Binder variants against a bacterial GTP 3',8-cyclase

The target was the Radical SAM core domain of GTP 3',8-cyclase from Stenotrophomonas maltophilia.

Target sequence: GFGRSFPYLRLSLTEACNFRCSYCLPDGYQADGRPRFLQVDEIARLVRAFAALGMSKIRLTGGEPSLRKDLDEIIATVAAVPGIRKVAITTNGTLLPRRLPGWHRAGLTALNVSMDSLQRERFKTITGHDRLPEIEQGLALAQALGLPAIKLNAVLLRGLNDDELPQWMDYLRGRPFSVRFIELMRTGDNEAYFQRHHLRADVVIEQLLAAGWHERPRAADAGPAR

Starting binder sequence: MTYRIEVQGFKRSRGVLHYAILSADEEGNISAYRTAARTEAEAREKFRRRMGADEILPLDPESEDVKTFRAAMAEFREAYRREAEERRRAAR

Predicted starting complex, target first:
Amino acid sequence: GFGRSFPYLRLSLTEACNFRCSYCLPDGYQADGRPRFLQVDEIARLVRAFAALGMSKIRLTGGEPSLRKDLDEIIATVAAVPGIRKVAITTNGTLLPRRLPGWHRAGLTALNVSMDSLQRERFKTITGHDRLPEIEQGLALAQALGLPAIKLNAVLLRGLNDDELPQWMDYLRGRPFSVRFIELMRTGDNEAYFQRHHLRADVVIEQLLAAGWHERPRAADAGPAR
Amino acid sequence: MTYRIEVQGFKRSRGVLHYAILSADEEGNISAYRTAARTEAEAREKFRRRMGADEILPLDPESEDVKTFRAAMAEFREAYRREAEERRRAAR
């Protein structure tokens, strides 16, 4: 009934992050006294309230949700709420090799990994950390565990990663992953960066269509989330 | 960018309120997250700065999403009010 139309809900679990991404936290997370985030029992109460009104799909986000040491418990608690069918996490992926098996056992059903470049040096430049190998290891683990949904998110950055579409098409071939290209968001802290690097996602869609005559059969079969 | 939002305070803890914010971007994608602030005006300003919003407008109060959000938050506020009263009585 009413609840079937309720949208996919994102919950921010923390503002802390362990990356210094140029487009979001160029100087890293700056702790300002006590963190103000919901405890596990408060998250459970919130999710139960939304589920009672028809919510079935939860995405756990934040700065970096994997920095919560209690994330396994959060996932288990949320997944156990009657009516919840999908529990997803959006993460930078650096802790996946160590943490993902526990999240999977706790009831995680979808993984969204931020992966702004397939090139190690560019990844380091964009994020401030040389952690692409750990993310790749984590993705291989996610595939081996049989996680039902694995999606990659790449923020489009003019002049930094806007020429990687052929590499993405090659990378996705034969892998059960999809990619979404995300437009850079303007924030109060990133105006100059935004003006220099903003690129609309439809530009990438046009490039894909132009290239599709050479790669379309495989790209179309592999998932058109572009 | 223009965001449409609905802001609900739902808990007081150690002199601050926790606000849940339901937001829609220009494409209609719906998100909820929380922030801590002393007032609703501060919570709105924190959202504006974080998102780089050019304009913040209200979500349609008659939409199914806002009605659901408001009902859930009202229920949550009532539960916290009852828990706080119980703790004060037990502490006596």
């Amino acid at each position: 009934g009413f609840g079937r139309s309720f949208p996919y809900l994102r919950l921010s679990l923390t503002e802390a992050c362990n990356f210094r991404c140029s487009y979001c936290l160029p100087d890293g997370y700056q702790a300002d006294g006590r963190p103000r985030f919901l405890q596990v029992d408060e998250i459970a109460r919130l999710v139960r309230a939304f589920a009672a009104l028809g919510m079935s799909k939860i995405r756990l986000t934040g700065g970096e949700p994997s920095l919560r040491k209690d994330l396994d418990e959060i996932i288990a608690t949320v997944a156990a709420v009657p009516g919840i069918r999908k529990v997803a996490i959006t993460t930078n992926g650096t802790l996946l090799p160590r943490r993902l098996p526990g999240w999977h056992r706790a009831g995680l059903t979808a993984l969204n990994v931020s992966m702004d470049s397939l090139q190690r040096e560019r990844f380091k430049t964009i994020t401030g950390h040389d952690r692409l190998p750990e993310i790749e290891q984590g993705l291989a683990l996610a595939q081996a565990l049989g996680l039902p949904a694995i999606k990659l998110n790449a923020v489009l950055l003019r002049g930094l990663n806007d020429d990687e579409l052929p590499q993405w098409m090659d990378y996705l071939r034969g892998r059960p992953f999809s990619v979404r290209f995300i437009e850079l968001m303007r924030t109060g802290d990133n105006e100059a960066y935004f003006q220099r690097h903003h690129l609309r996602a439809d530009v990438v869609i046009e490039q894909l269509l132009a290239a599709g005559w050479h790669e379309r059969p495989r790209a179309a079969d592999a998932g058109p989330a572009r | 960018m223009t965001y449409r939002i609905e802001v609900q305070g739902f808990k007081r803890s150690r002199g601050v309120l926790h606000y849940a914010i339901l937001s829609a971007d220009e494409e209609g994608n719906i998100s909820a997250y929380r922030t801590a602030a002393r007032t609703e005006a501060e919570a709105r300003e924190k959202f504006r700065r974080r998102m780089g919003a050019d304009e913040i407008l209200p979500l349609d109060p008659e939409s199914e999403d806002v009605k659901t959000f408001r009902a859930a938050m009202a229920e949550f506020r009532e539960a916290y009010r009852r828990e706080a009263e119980e703790r004060r009585r037990a502490a006596r």

Every structure here was predicted, and every binding outcome was computed from those structures rather than measured.

The starting binder served as the first template, the design to beat. The first replacement was A36R, in binder strand 3, where alanine rested against target R36. The variant ranked worse and was set aside. It could not be placed reliably on the target, but a long, positive side chain plausibly suited this spot poorly because it faced another arginine.

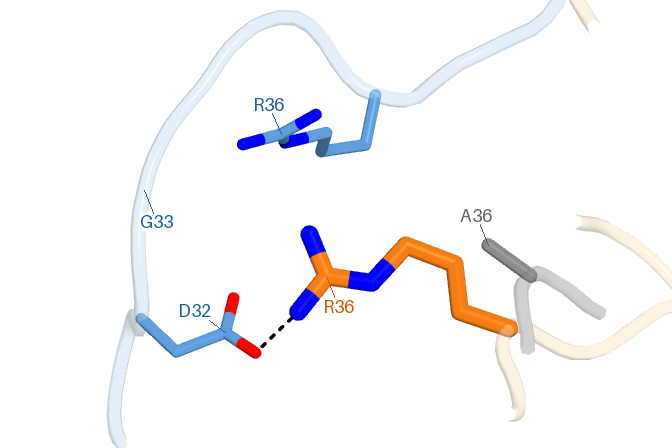
A36R is shown near target D32, G33 and R36, with the old side chain gray, the new one orange and target residues blue. Here and below, any dashes link polar atoms that lie close in one sampled model; some don't hold up in repeat predictions, and the text doesn't count them.

E83W replaced a glutamate in binder helix 2 that lay against target R45 and formed a salt bridge with it. This variant underperformed in silico and was dropped. No dependable bound arrangement emerged, so the cause was uncertain. The large, rigid indole ring may have been hard to accommodate against the target helix.

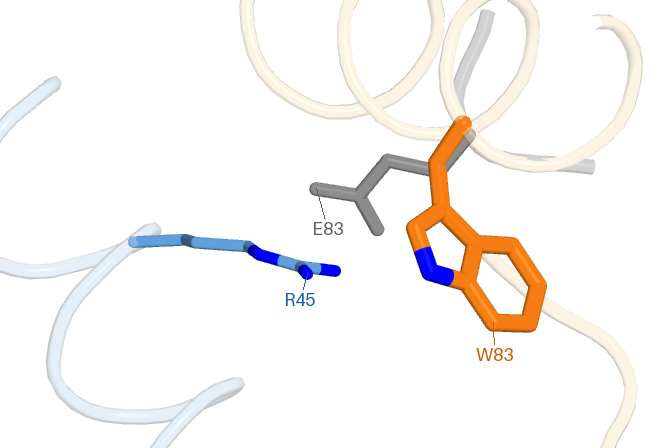
E83W is shown beside target R45.

R14Y and R34V came together. Binder R14, in a loop, sat near the like charge of target R34, while binder R34, in strand 3, leaned on target L38. The pair ranked far better and became the template. Y14 touched target Q39. V34 nestled against target L11 and L46, and its backbone hydrogen-bonded to those of target R10 and S12. Binder A32 added a backbone bond to target Y8, and binder R49 and M51 reached target T187 and R10, respectively, although binder A36 left target R36. Valine favors strands and nonpolar surroundings, so it probably helped the binder and target strands pair, but this variant alone could not apportion the credit.

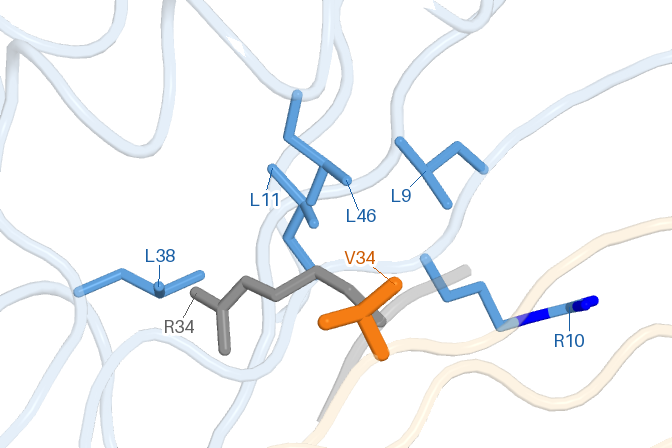
R34V is shown among target L9, R10, L11, L38 and L46, with the old binder superimposed on the new placement.

The next variant combined Y14R with G52T, both in binder loops. Y14 had contacted target Q39, and G52 had only grazed target M185. The ranking was essentially unchanged, so the template stayed. T52 settled against M185, while R14 kept only a faint touch on Q39. Since restoring the arginine had no evident cost, R34V looked like the main source of the earlier gain, unless T52 was masking a loss.

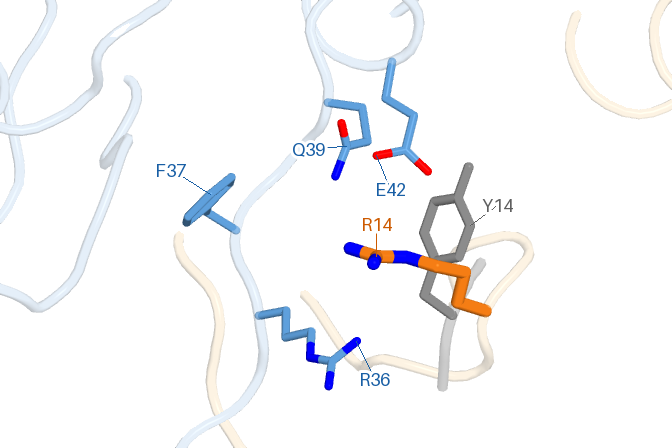
Y14R is shown with target R36, F37, Q39 and E42.

R50E reversed a charge in binder helix 1, where arginine had stood close to target R10. This replacement was expected to enhance affinity and was carried forward. E50 formed a salt bridge with target R10 and also contacted target T61. Elsewhere, binder Y80 met target E42, and binder S31 lost its hydrogen bond to target R10. The likely explanation was that repulsion beside the target strand had become attraction.

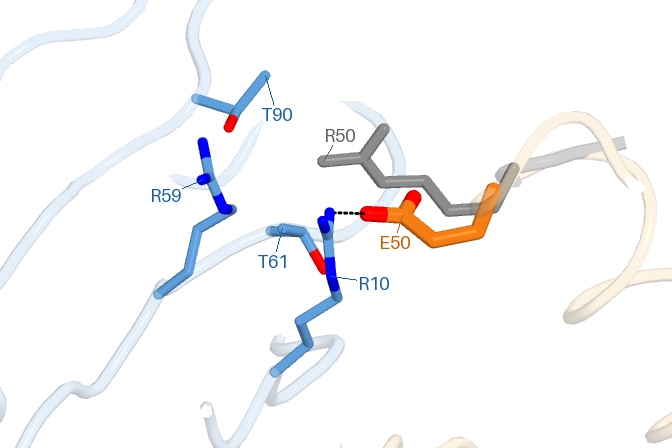
R50E is shown with target R10, R59, T61 and T90.

R49W and A79D were then made together. Binder R49, in helix 1, lay against target M185 and T187, and A79, in helix 2, just brushed target R45. The variant ranked about level with the template and was not kept. Tryptophan touched the same loop residues as arginine had, and aspartate found no lasting partner. Apparently the ring added little, and merely placing an acid near R45 did not secure a salt bridge.

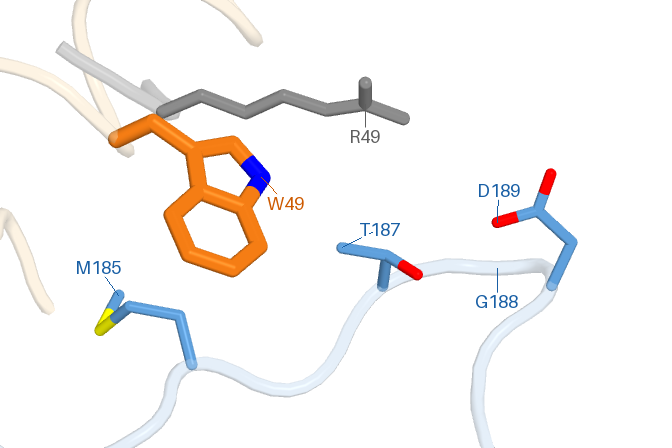
R49W is shown with target M185, T187, G188 and D189.

Y14R was next tested alone, on a template in which this loop tyrosine had no consistent target contact. It was expected neither to help nor to hurt, and the template kept Y14. The arginine only skimmed target R34. With position 14 now isolated, the case grew stronger that R34V had supplied the large improvement.

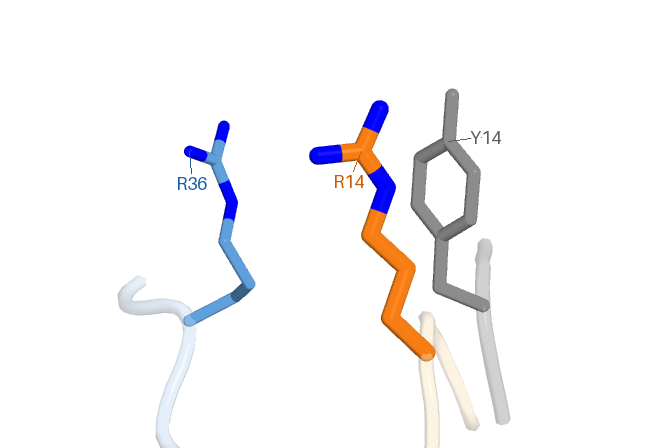
Y14R is shown beside target R36.

V34F enlarged the binder residue that touched target L11 and shared backbone hydrogen bonds with target R10 and S12. Predicted binding stayed about the same, so valine remained. Phenylalanine preserved those interactions and also reached target L38 and L46, while binder R12 and A32 lost contact with target E42 and M55, respectively. The patch seemed to accept either hydrophobic side chain, with no reward for extra bulk.

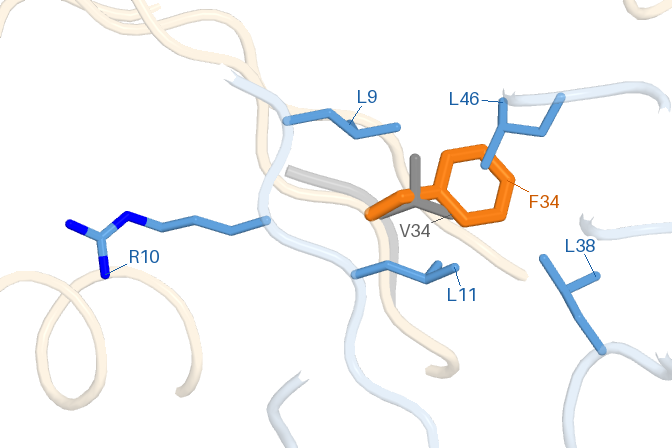
V34F is shown among target L9, R10, L11, L38 and L46.

Y14W was paired with Y33E. In the binder, Y14 had no stable partner, whereas Y33, in strand 3, lay along target R10. Together they were expected to reduce affinity, and both were discarded. W14 contacted target P35 and Q39, and E33 made a salt bridge with target R10, so the new contacts did not explain the decline. Perhaps the tyrosine ring was worth more than another acid near an arginine already paired with binder E50, although the tryptophan could also have been responsible.

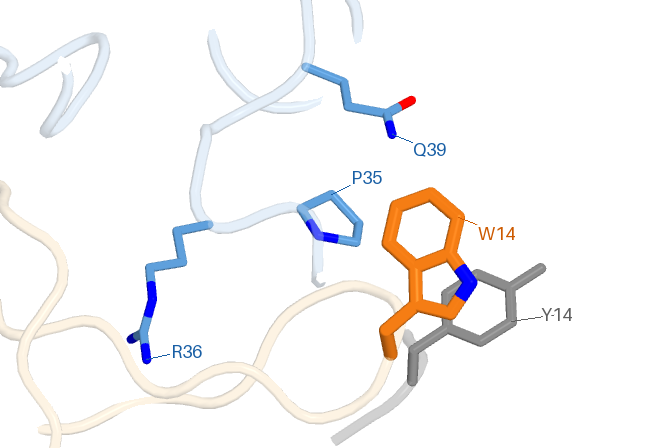
Y14W is shown with target P35, R36 and Q39.

Y14L and E83L put leucine at the loosely engaged loop position and in binder helix 2, where E83 formed a salt bridge with target R45 but also sat near the negative target D41. The ranking hardly moved, and the template was retained. L14 grazed target R34 and P35, while L83 rested on target R45. The salt bridge therefore appeared dispensable, possibly because nonpolar contact and relief from repulsion offset its loss. That pointed to size or shape as the trouble with E83W.

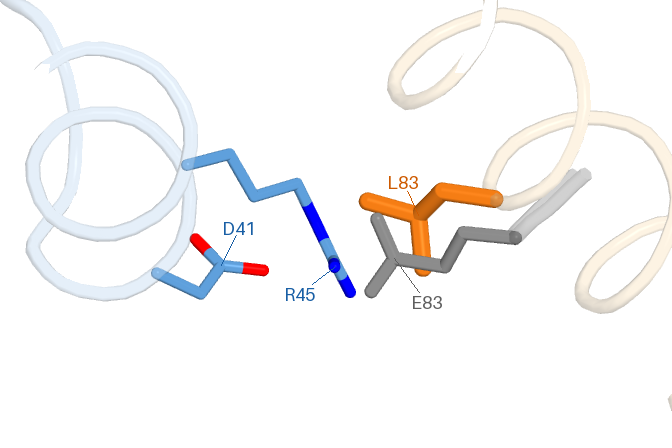
E83L is shown with target D41 and R45.

F76L altered a residue of binder helix 2 that pressed against target R45 and L46. The variant outperformed the template in silico and took its place. Leucine kept the same partners, so its own contacts did not account for the gain. In binder strand 1, however, F10 gained contact with target L38 and K11 formed a salt bridge with target E42, while nearby R12 lost its contacts with target F37, L38 and E42. The smaller side chain may have let the binder settle differently against the target helix.

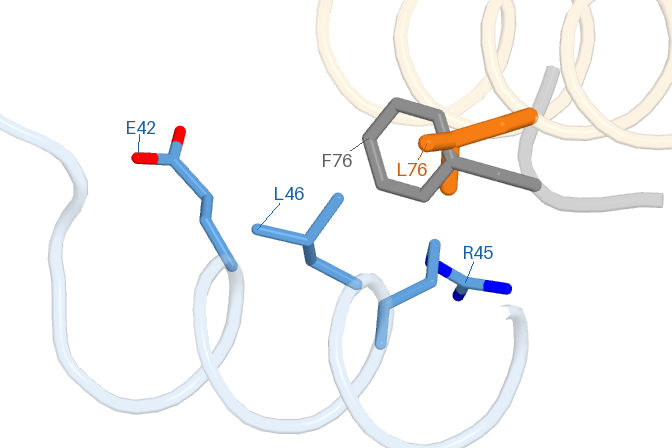
F76L is shown with target E42, R45 and L46.

F10R and L22P changed binder strands 1 and 2, where F10 touched target L38 and L46 and L22 touched target F2. This variant ranked far worse and was abandoned. The prediction gave no trustworthy placement from which to read contacts. Arginine would bring charge into a hydrophobic patch, and proline, lacking a backbone amide hydrogen, could disrupt the binder's sheet. Either or both might have caused the damage.

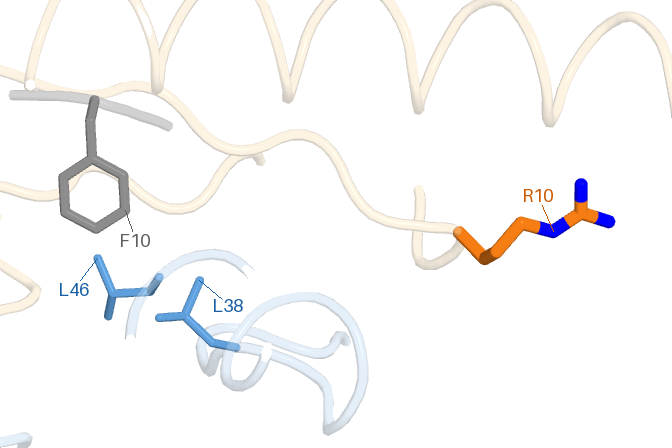
F10R is shown with target L38 and L46, with the variant superimposed on the earlier design's placement.

L22V, made alone, shortened the strand 2 side chain that contacted target F2. It performed much like the template in silico and was not adopted. Valine made only glancing contact with target F6 and F50. Leucine's contact with F2 thus seemed nonessential, at least when its substitute was nonpolar and comfortable in a strand.

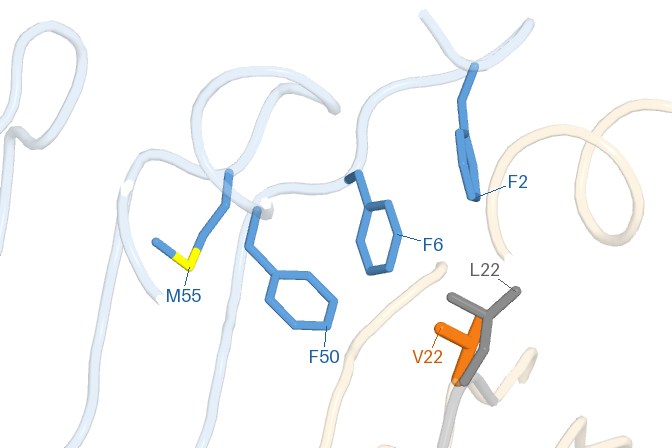
L22V is shown with target F2, F6, F50 and M55.

Y33F and Y80F each removed a hydroxyl group from the binder. Y33 lay against target R10, while Y80, in helix 2, touched target E42 and R45 and hydrogen-bonded to the E42 backbone. Expected affinity was little changed, and the template kept its tyrosines. Both phenylalanines held the same neighbors, although the hydrogen bond disappeared. The rings probably mattered more than their hydroxyls.

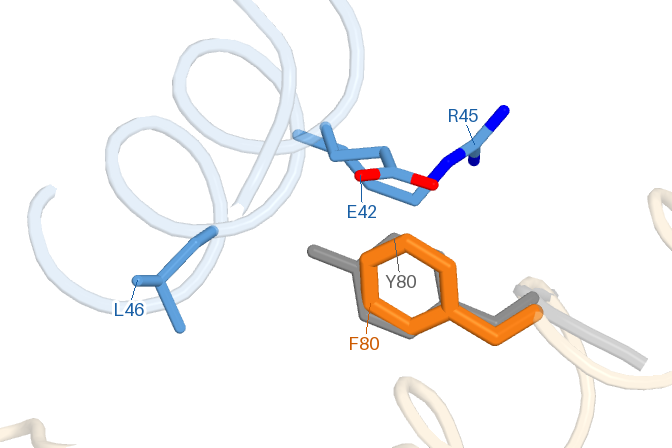
Y80F is shown with target E42, R45 and L46.

K11R came with A32L. Binder K11 had a salt bridge with target E42, and A32, in strand 3, touched target F50 while pairing with the backbone of target Y8 and R10. The result was a near tie in ranking, which left the template in place. R11 had no persistent contact, whereas L32 kept the strand pairing and added target F6 and L9. Binder R12 gained hydrogen bonds to the backbone of target P35 and F37, but binder F10 lost target L38 and L46. Gains and losses may have cancelled.

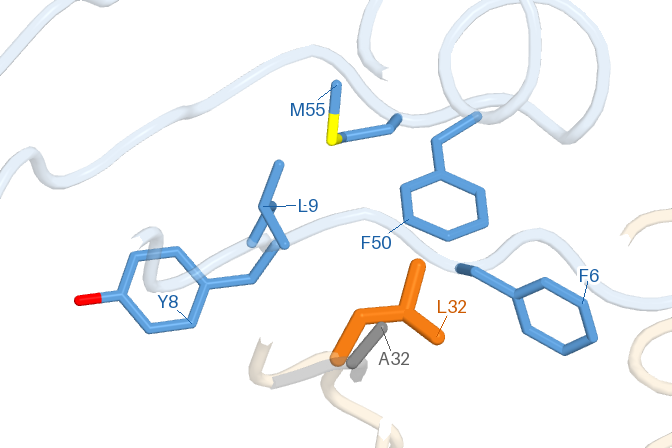
A32L is shown among target F6, Y8, L9, F50 and M55.

T68V exchanged a hydroxyl for a methyl group in binder helix 2, where threonine met target F2. The variant ranked about the same and was not carried forward. Valine only brushed target L53, suggesting that this position was too peripheral for added hydrophobicity to pay.

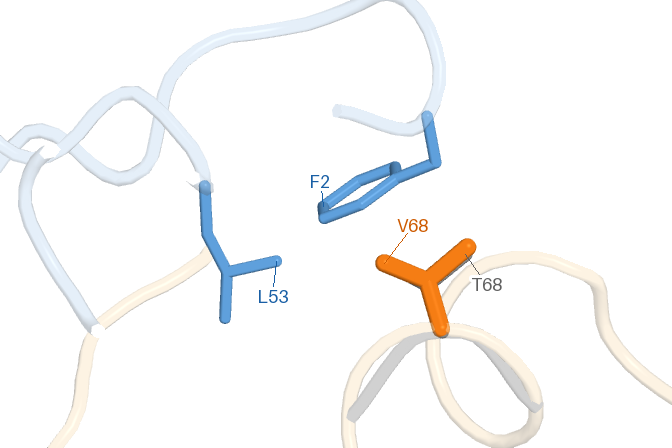
T68V is shown with target F2 and L53.

A36G was combined with D65E. Binder A36 lightly touched target E15 and R36, and D65, in helix 2, lay against target F2. The pair made no clear difference in silico, and the template stood. G36 still grazed target E15, and E65 stayed on target F2. These modest replacements seemed to disturb little, consistent with position 36 tolerating a small residue better than arginine.

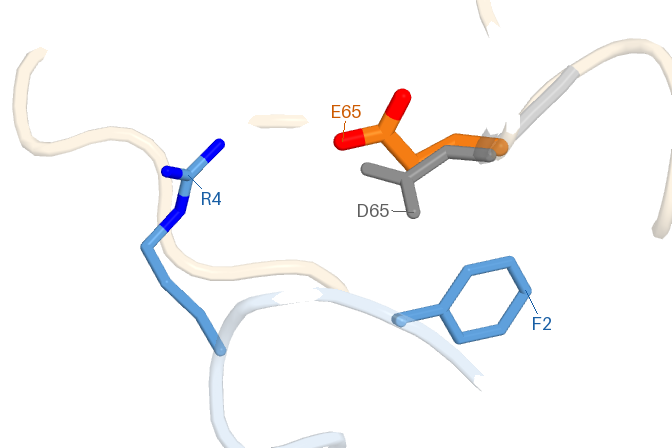
D65E is shown with target F2 and R4.

The best design overall carried R14Y, R34V, R50E and F76L. It ranked far better than the starting binder, and its interface was predicted with confidence.

Final binder sequence: MTYRIEVQGFKRSYGVLHYAILSADEEGNISAYVTAARTEAEAREKFRREMGADEILPLDPESEDVKTFRAAMAELREAYRREAEERRRAAR

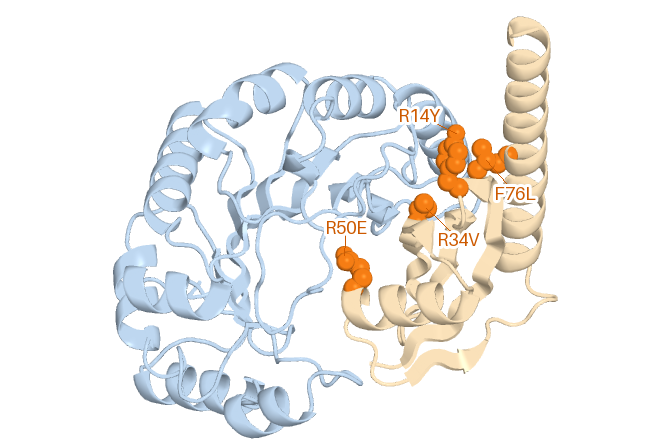
The whole final complex is shown with the target pale blue, the binder pale orange and the side chains that differ from the start as orange spheres.

The predictions favored a binder whose strand 3 paired, through positions 32 and 34, with the backbone of target Y8, R10 and S12. Position 34 did best with a hydrophobic side chain facing target L11 and L46, and valine was enough. Beside that pairing, target R10 favored glutamate over arginine at binder position 50 and accepted tyrosine or phenylalanine at 33. Against target R45 and L46, leucine was preferred to phenylalanine at binder position 76. Binder F10 covered target L38 and L46, an aromatic ring at 80 lay on target E42 and R45, and binder F69, A72 and M73, which were never varied, covered target F50 and L53.

The predictions argued against arginine at binder positions 34, 36 and 50, and against tryptophan at 83. They also disfavored Y14W with Y33E and, much more strongly, F10R with L22P, although neither pair was separated. Extra bulk or conservative replacements elsewhere generally brought no computed benefit. What the modelled target rewarded was strand pairing, well-fitted nonpolar side chains and a complementary charge beside its R10.